# Nanobody swaps against an anti-sigma factor antagonist

The target is an anti-sigma factor antagonist, or possibly one domain of it.

Target sequence: MAIIQSERDGVFIFKLDGKIIAPDVQELTDVVQNALSQANDSPKLVFDFKDVTGMDSSGLGALMKIYAAIHPLGGTIAVINVNKHVKNLIVMARLITVFRNFESEDEAIWELLNPPPESPQ

Starting nanobody, numbered sequentially along the chain: QVQLVESGGGSVQAGGSLRLSCAASGVTLSYYNNGWFRQAPGKQREFVAAIDWKKDSKYYADSVKGRFTITRDNAKNTMYLQMDSLKPEDTAVYYCNARVRDPARRRYDYWGQGTQVTVSS

A model of the two together, with the target as the first chain:
């Protein structure tokens, strides 16, 4: 698994390449934790799944651990370019409201910086 | 009272251009983050473009990037969407939006009434 890290407008971006399965999930959590050591309060993370070829429950578990680490800080997570399999894992785990799914990097960044009201009309 | 009024919609041939305006009253757009959204018949409303007034950062849906340009005029309290190289897929009602930051007491969103854009082959 390869991870390309960047930052845009104060949002951390992690482009994931390959399979997000054990044992590779430890690398994902390590990379993110290192980035968070440099973060201000309320970290905002985007995970780009464009080049992800597979993910299982251990991969989802890694994302949940990352969320648990940032949630007390007011942190938020978006996912983009998810395929049907990854989206189904998120839906089955009832994490669709935790891992916000967007169509593009620009939309994800904007929505994380400018969240809509809790009850949109 | 807050009012957002879109104008500049109409019918054009594919490859043509239109410029949408969103004039605001009762709210100062530069205090809020603002966007353009669109809704085609039978589809969900989708993100088109947005601007963060503080950072002067601009965000675009992938489908419009390179063709659409969001701009602002703080003196006129007006936001614009320049739409070039229009495609039939751009046919929709276009809405402007202002997101209000008072979660305890107020709605987050103000929406315009929309302006129709029709792009024919």

All structures and binding outcomes here are computational predictions, and none has been measured.

## Round 1: Y59H

Swapping the nanobody's Tyr59 for histidine makes predicted binding much weaker. In the parent, the best design so far, this CDR2 tyrosine lies against the target's helical Asp106, Ile109 and Trp110 and hydrogen-bonds to its Asp9. The variant cannot be placed confidently, perhaps because the shorter histidine cannot serve both helix and loop.

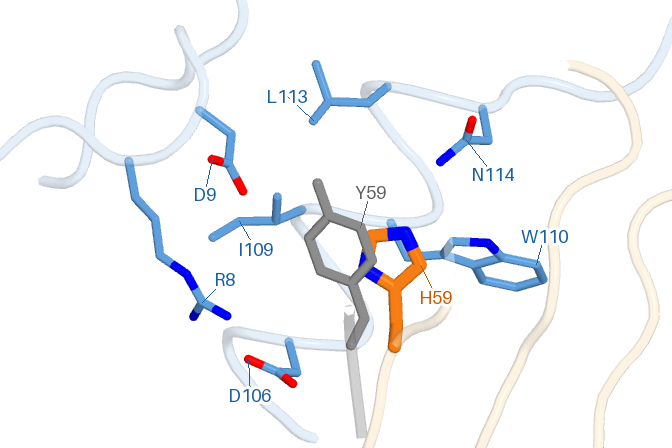
Y59H, with the old side chain gray, the new one orange and target residues blue, including Asp9, Asp106, Ile109 and Trp110. In every panel, a dashed line is a polar contact in that particular model; only those that persist from model to model count as bonds in the text.

## Round 2: N97F

The predicted effect of N97F, in CDR3, is negative. Asn97 only grazes the target's Trp110. A phenylalanine could in principle stack on that indole, but no reliable complex emerges, so the larger ring may simply lack room.

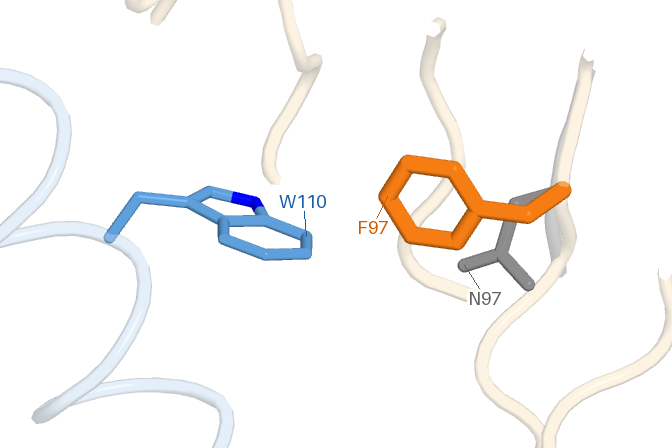
N97F beside the target's Trp110.

## Round 3: P103S

With serine replacing Pro103 in CDR3, predicted binding is weaker. The proline makes no consistent contact with the target, and the variant's pose is uncertain, so contacts offer no explanation. Proline restricts the backbone, and serine might loosen the loop.

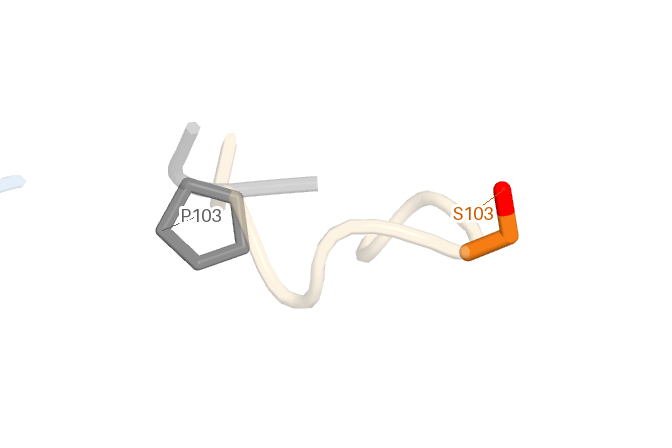
P103S laid onto the parent's pose, with no target residue near enough to draw.

## Round 4: N34L

N34L also weakens predicted binding. Asn34, in CDR1, is at the fringe of the target's Trp110, and the leucine variant has no dependable pose. So slight a contact hardly explains the loss, which could instead reflect a disturbance within the nanobody.

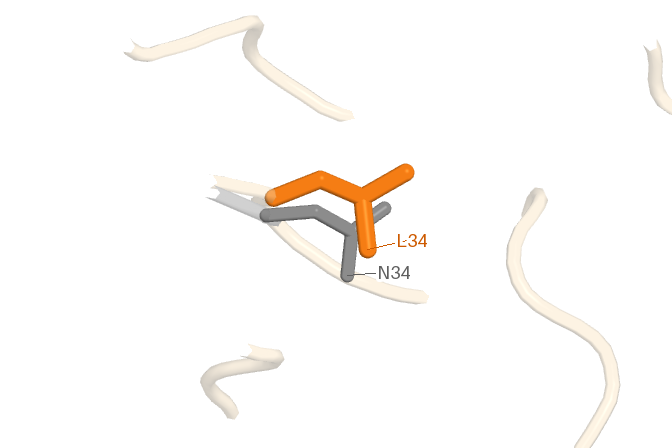
N34L laid onto the parent's pose, with no target residue within drawing range.

## Round 5: Y108N

Putting asparagine in place of Tyr108 has a negative predicted effect. This CDR3 tyrosine just brushes the target's Pro117, and the variant's placement is unclear. The ring may matter more for supporting its own loop than for touching the target.

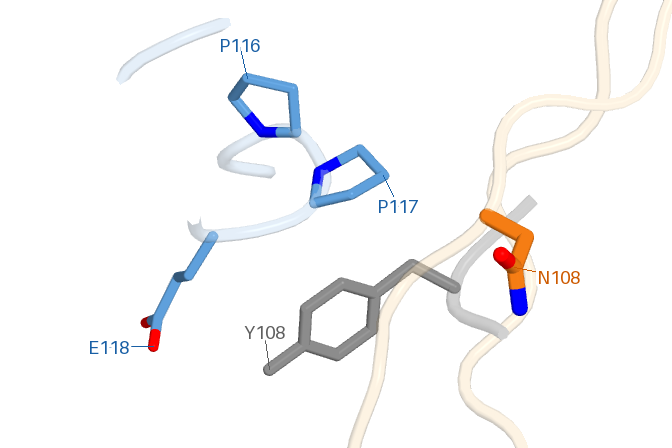
Y108N near the target's Pro116, Pro117 and Glu118.

## Round 6: Y59V

Predicted binding is weaker with Y59V, and there is no trustworthy pose to inspect. Valine is hydrophobic, but it has neither tyrosine's broad face for the target's Ile109 and Trp110 nor a hydroxyl for Asp9. As with histidine, short reach is a plausible problem.

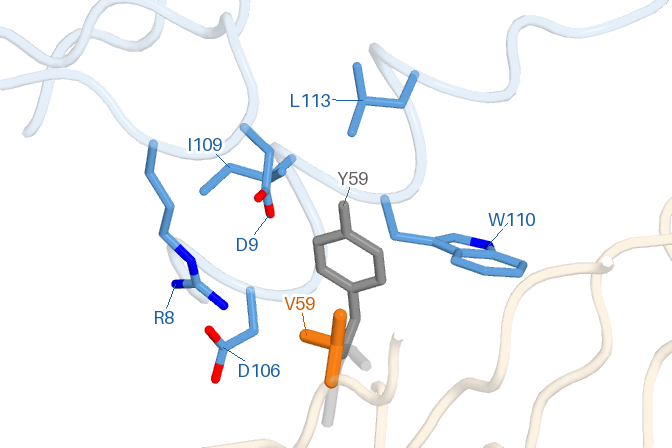
Y59V with the target's Asp9, Asp106, Ile109 and Trp110 among the surrounding residues.

## Round 7: K55R

K55R leaves predicted binding essentially unchanged. Lys55, in CDR2, hydrogen-bonds to the backbone of the target's Asp9, whereas arginine rests against Leu113 instead. The two contacts may be of similar worth, or neither may matter much. The parent keeps its lysine.

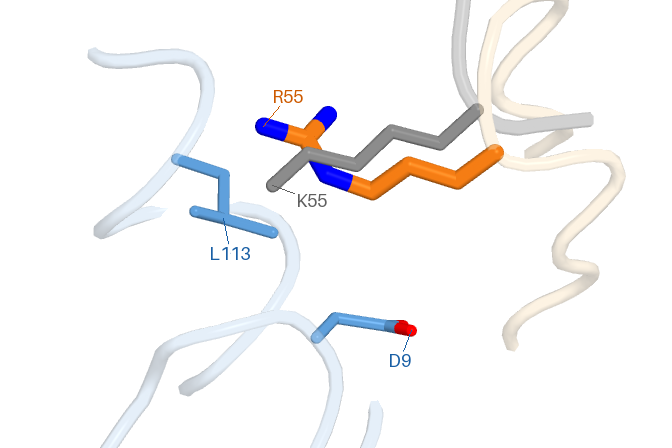
K55R with the target's Asp9 and Leu113.

## Round 8: A50M

The predicted effect of A50M is strongly negative. The methyl group of Ala50, in CDR2, sits against the target's Trp110, which also contacts the nanobody's Phe37, Phe47, Tyr59 and Arg99. The variant yields no convincing pose, and methionine probably intrudes on the space the indole needs.

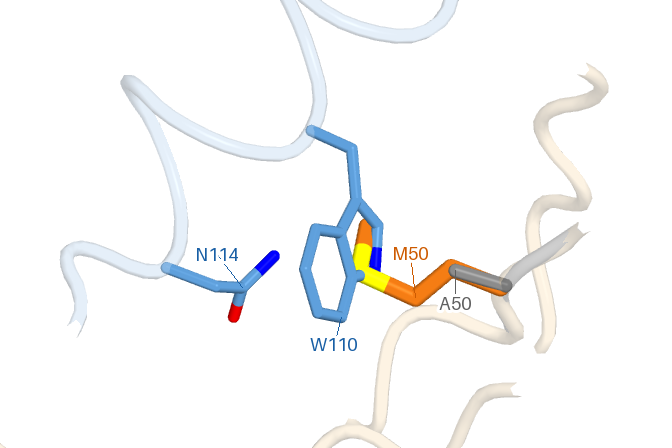
A50M laid onto the parent's pose, with the target's Trp110 and Asn114.

## Round 9: N33G

Replacing Asn33 in CDR1 with glycine makes predicted binding much stronger. The asparagine both touches and hydrogen-bonds to the target's Asn114, while glycine bonds to it through the main chain. Elsewhere, the backbone of the nanobody's Ile51 gains a hydrogen bond to Trp110, its Arg107 settles against Pro115, and its Lys55 loses the bond to Asp9.

My reading is that removing the side chain lets the target sit closer to the nanobody's backbone. N33G is carried forward in the new parent.

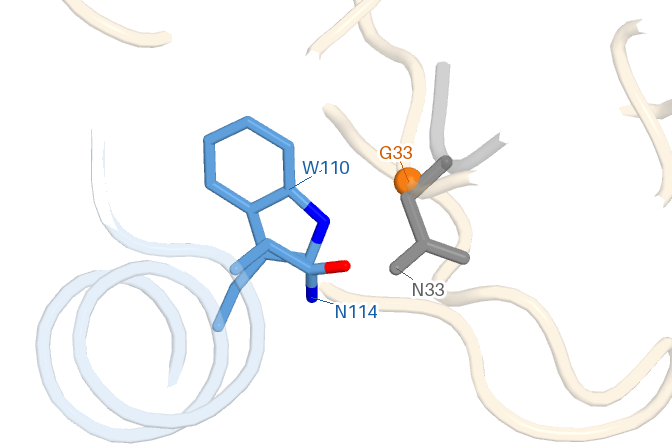
N33G with the target's Trp110 and Asn114.

## Round 10: D52T

On this parent, D52T makes predicted binding much weaker. Asp52, in CDR2, only skims the target's Trp110, Leu113 and Asn114, and threonine keeps glancing contacts with Trp110 and Asn114. More telling is that neighboring Ile51 loses its backbone hydrogen bond to Trp110. A β-branched residue may disturb the local backbone enough to break it.

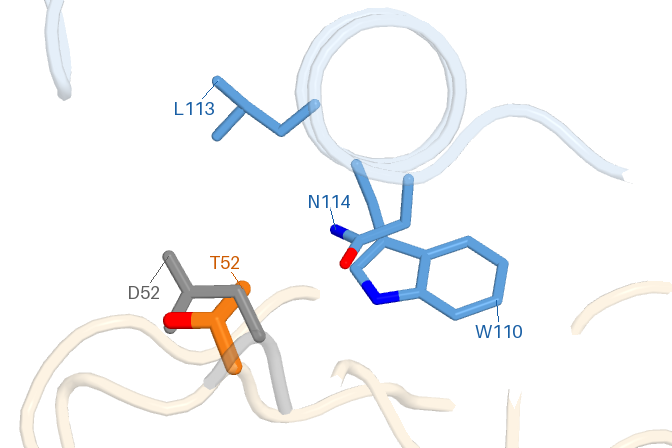
D52T with the target's Trp110, Leu113 and Asn114.

## Round 11: Y108P

Y108P has a large negative predicted effect. Proline grazes the target's Pro117 much as tyrosine does, so the differences lie elsewhere. The nanobody's Pro103 now meets the target's Pro115 while Arg107 leaves it, and the bond from Ile51 to Trp110 disappears. This suggests a rearranged CDR3 and, together with Y108N, a structural role for the tyrosine.

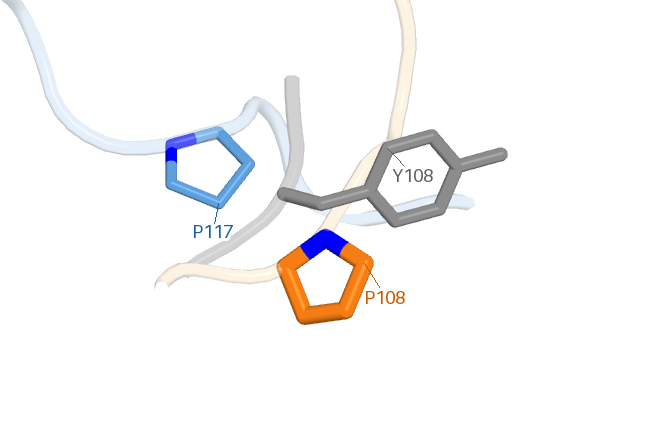
Y108P beside the target's Pro117.

## Round 12: G33F

With phenylalanine at position 33, predicted binding is far weaker. The parent's Gly33 hydrogen-bonds to the target's Asn114 through its backbone, whereas the variant cannot be positioned with confidence. Since glycine outperforms both asparagine and phenylalanine, a side chain here probably obstructs close approach.

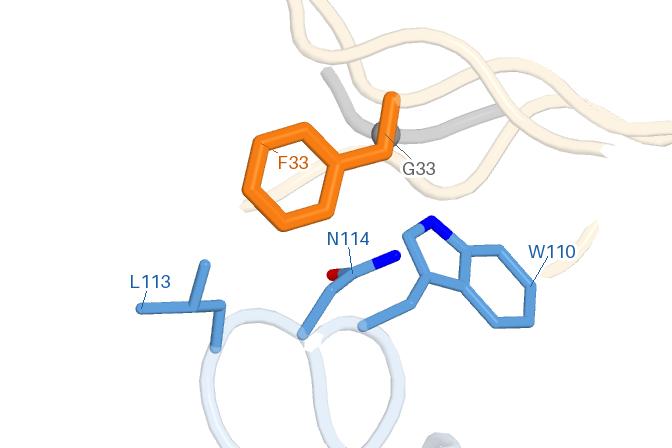
G33F with the target's Trp110, Leu113 and Asn114.

## Round 13: Y59T

The predicted effect of Y59T is strongly negative, and the pose is again unresolved. Threonine retains a hydroxyl, but on a side chain that seems too short to reach the target's Asp9 while covering Asp106, Ile109 and Trp110. Histidine, valine and threonine each supply only part of what tyrosine offers.

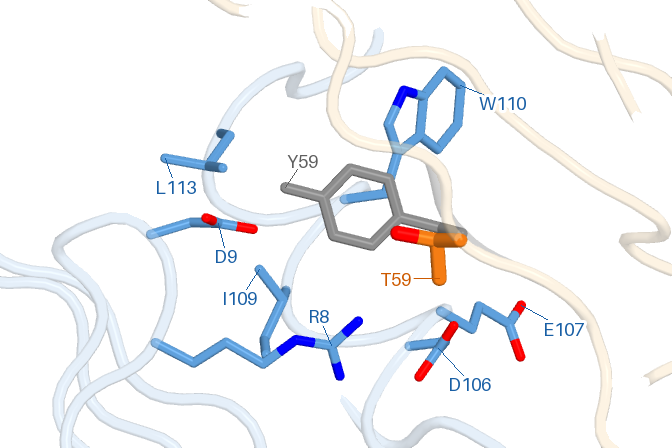
Y59T laid onto the parent's pose, with target residues including Asp9, Asp106, Ile109 and Trp110.

## Round 14: D109E

Predicted binding is stronger when the nanobody's Asp109, in CDR3, becomes glutamate. Both residues lie against the target's Pro117, so the contacts do not explain the gain. The extra methylene might fit the proline ring a little better while preserving the charge. D109E joins N33G in the parent.

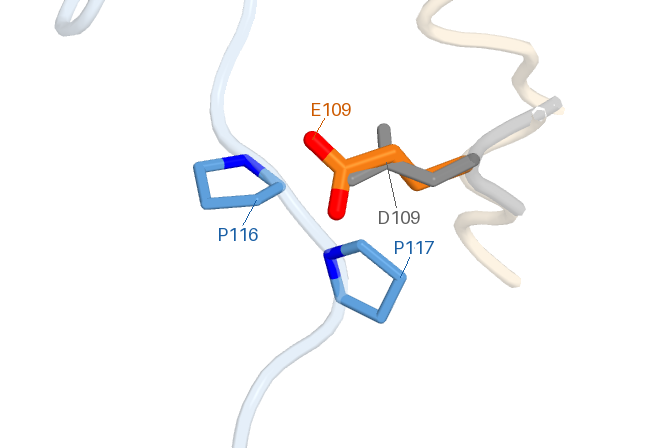
D109E with the target's Pro116 and Pro117.

## Round 15: D52T

Repeated on the updated parent, D52T gives weaker predicted binding. In this parent's model, Asp52 hydrogen-bonds to the target's Asn114. Threonine gives up that bond and merely brushes Trp110, and Gly33 loses its own backbone bond to Asn114. In both parents, then, the swap costs a nearby main-chain hydrogen bond, suggesting that aspartate helps keep this region aligned.

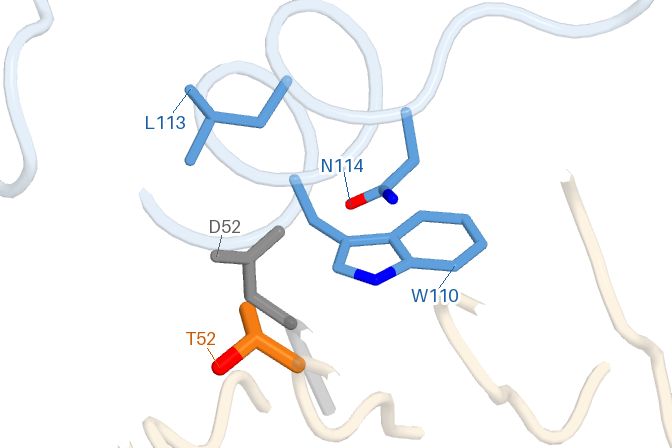
D52T in the Glu109 parent, with the target's Trp110, Leu113 and Asn114.

## The design with N33G and D109E

The best design overall carries N33G and D109E. Its predicted binding is much stronger than the starting nanobody's, and its interface is modelled with moderate confidence.

Final sequence: QVQLVESGGGSVQAGGSLRLSCAASGVTLSYYGNGWFRQAPGKQREFVAAIDWKKDSKYYADSVKGRFTITRDNAKNTMYLQMDSLKPEDTAVYYCNARVRDPARRRYEYWGQGTQVTVSS

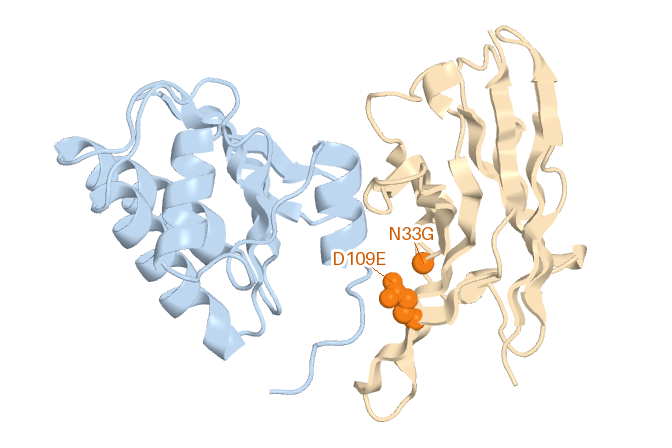
The whole final complex, with the target pale blue, the nanobody pale orange and the changed positions shown as orange spheres.

## What this target wants from a binder

The predictions favor a snug pocket for the target's Trp110, lined by the nanobody's Phe37, Phe47, Tyr59 and Arg99. A small alanine at position 50 appears to leave room for the indole, and the backbone of Ile51 adds a hydrogen bond. Tyrosine is preferred at 59, probably because its ring covers the helix while its hydroxyl reaches the target's Asp9.

At the target's Asn114, the models favor close polar contact, with glycine at nanobody position 33 and aspartate at 52. The target's acidic helix meets basic partners, Asp106 pairing with Lys65 and Glu111 with Arg99, although no swap tests these salt bridges. Its Pro115, Pro116 and Pro117 lie against the long CDR3 side chains of Arg107, Arg99 and Glu109 respectively, with glutamate preferred over aspartate at 109. Position 55 accepts lysine or arginine.

The predictions argue against bulk at nanobody positions 33 and 50, shorter side chains at 59, threonine at 52, and large hydrophobic replacements for Asn34 or Asn97. They also favor keeping Pro103 and Tyr108, which contribute little direct contact but may hold CDR3 in shape.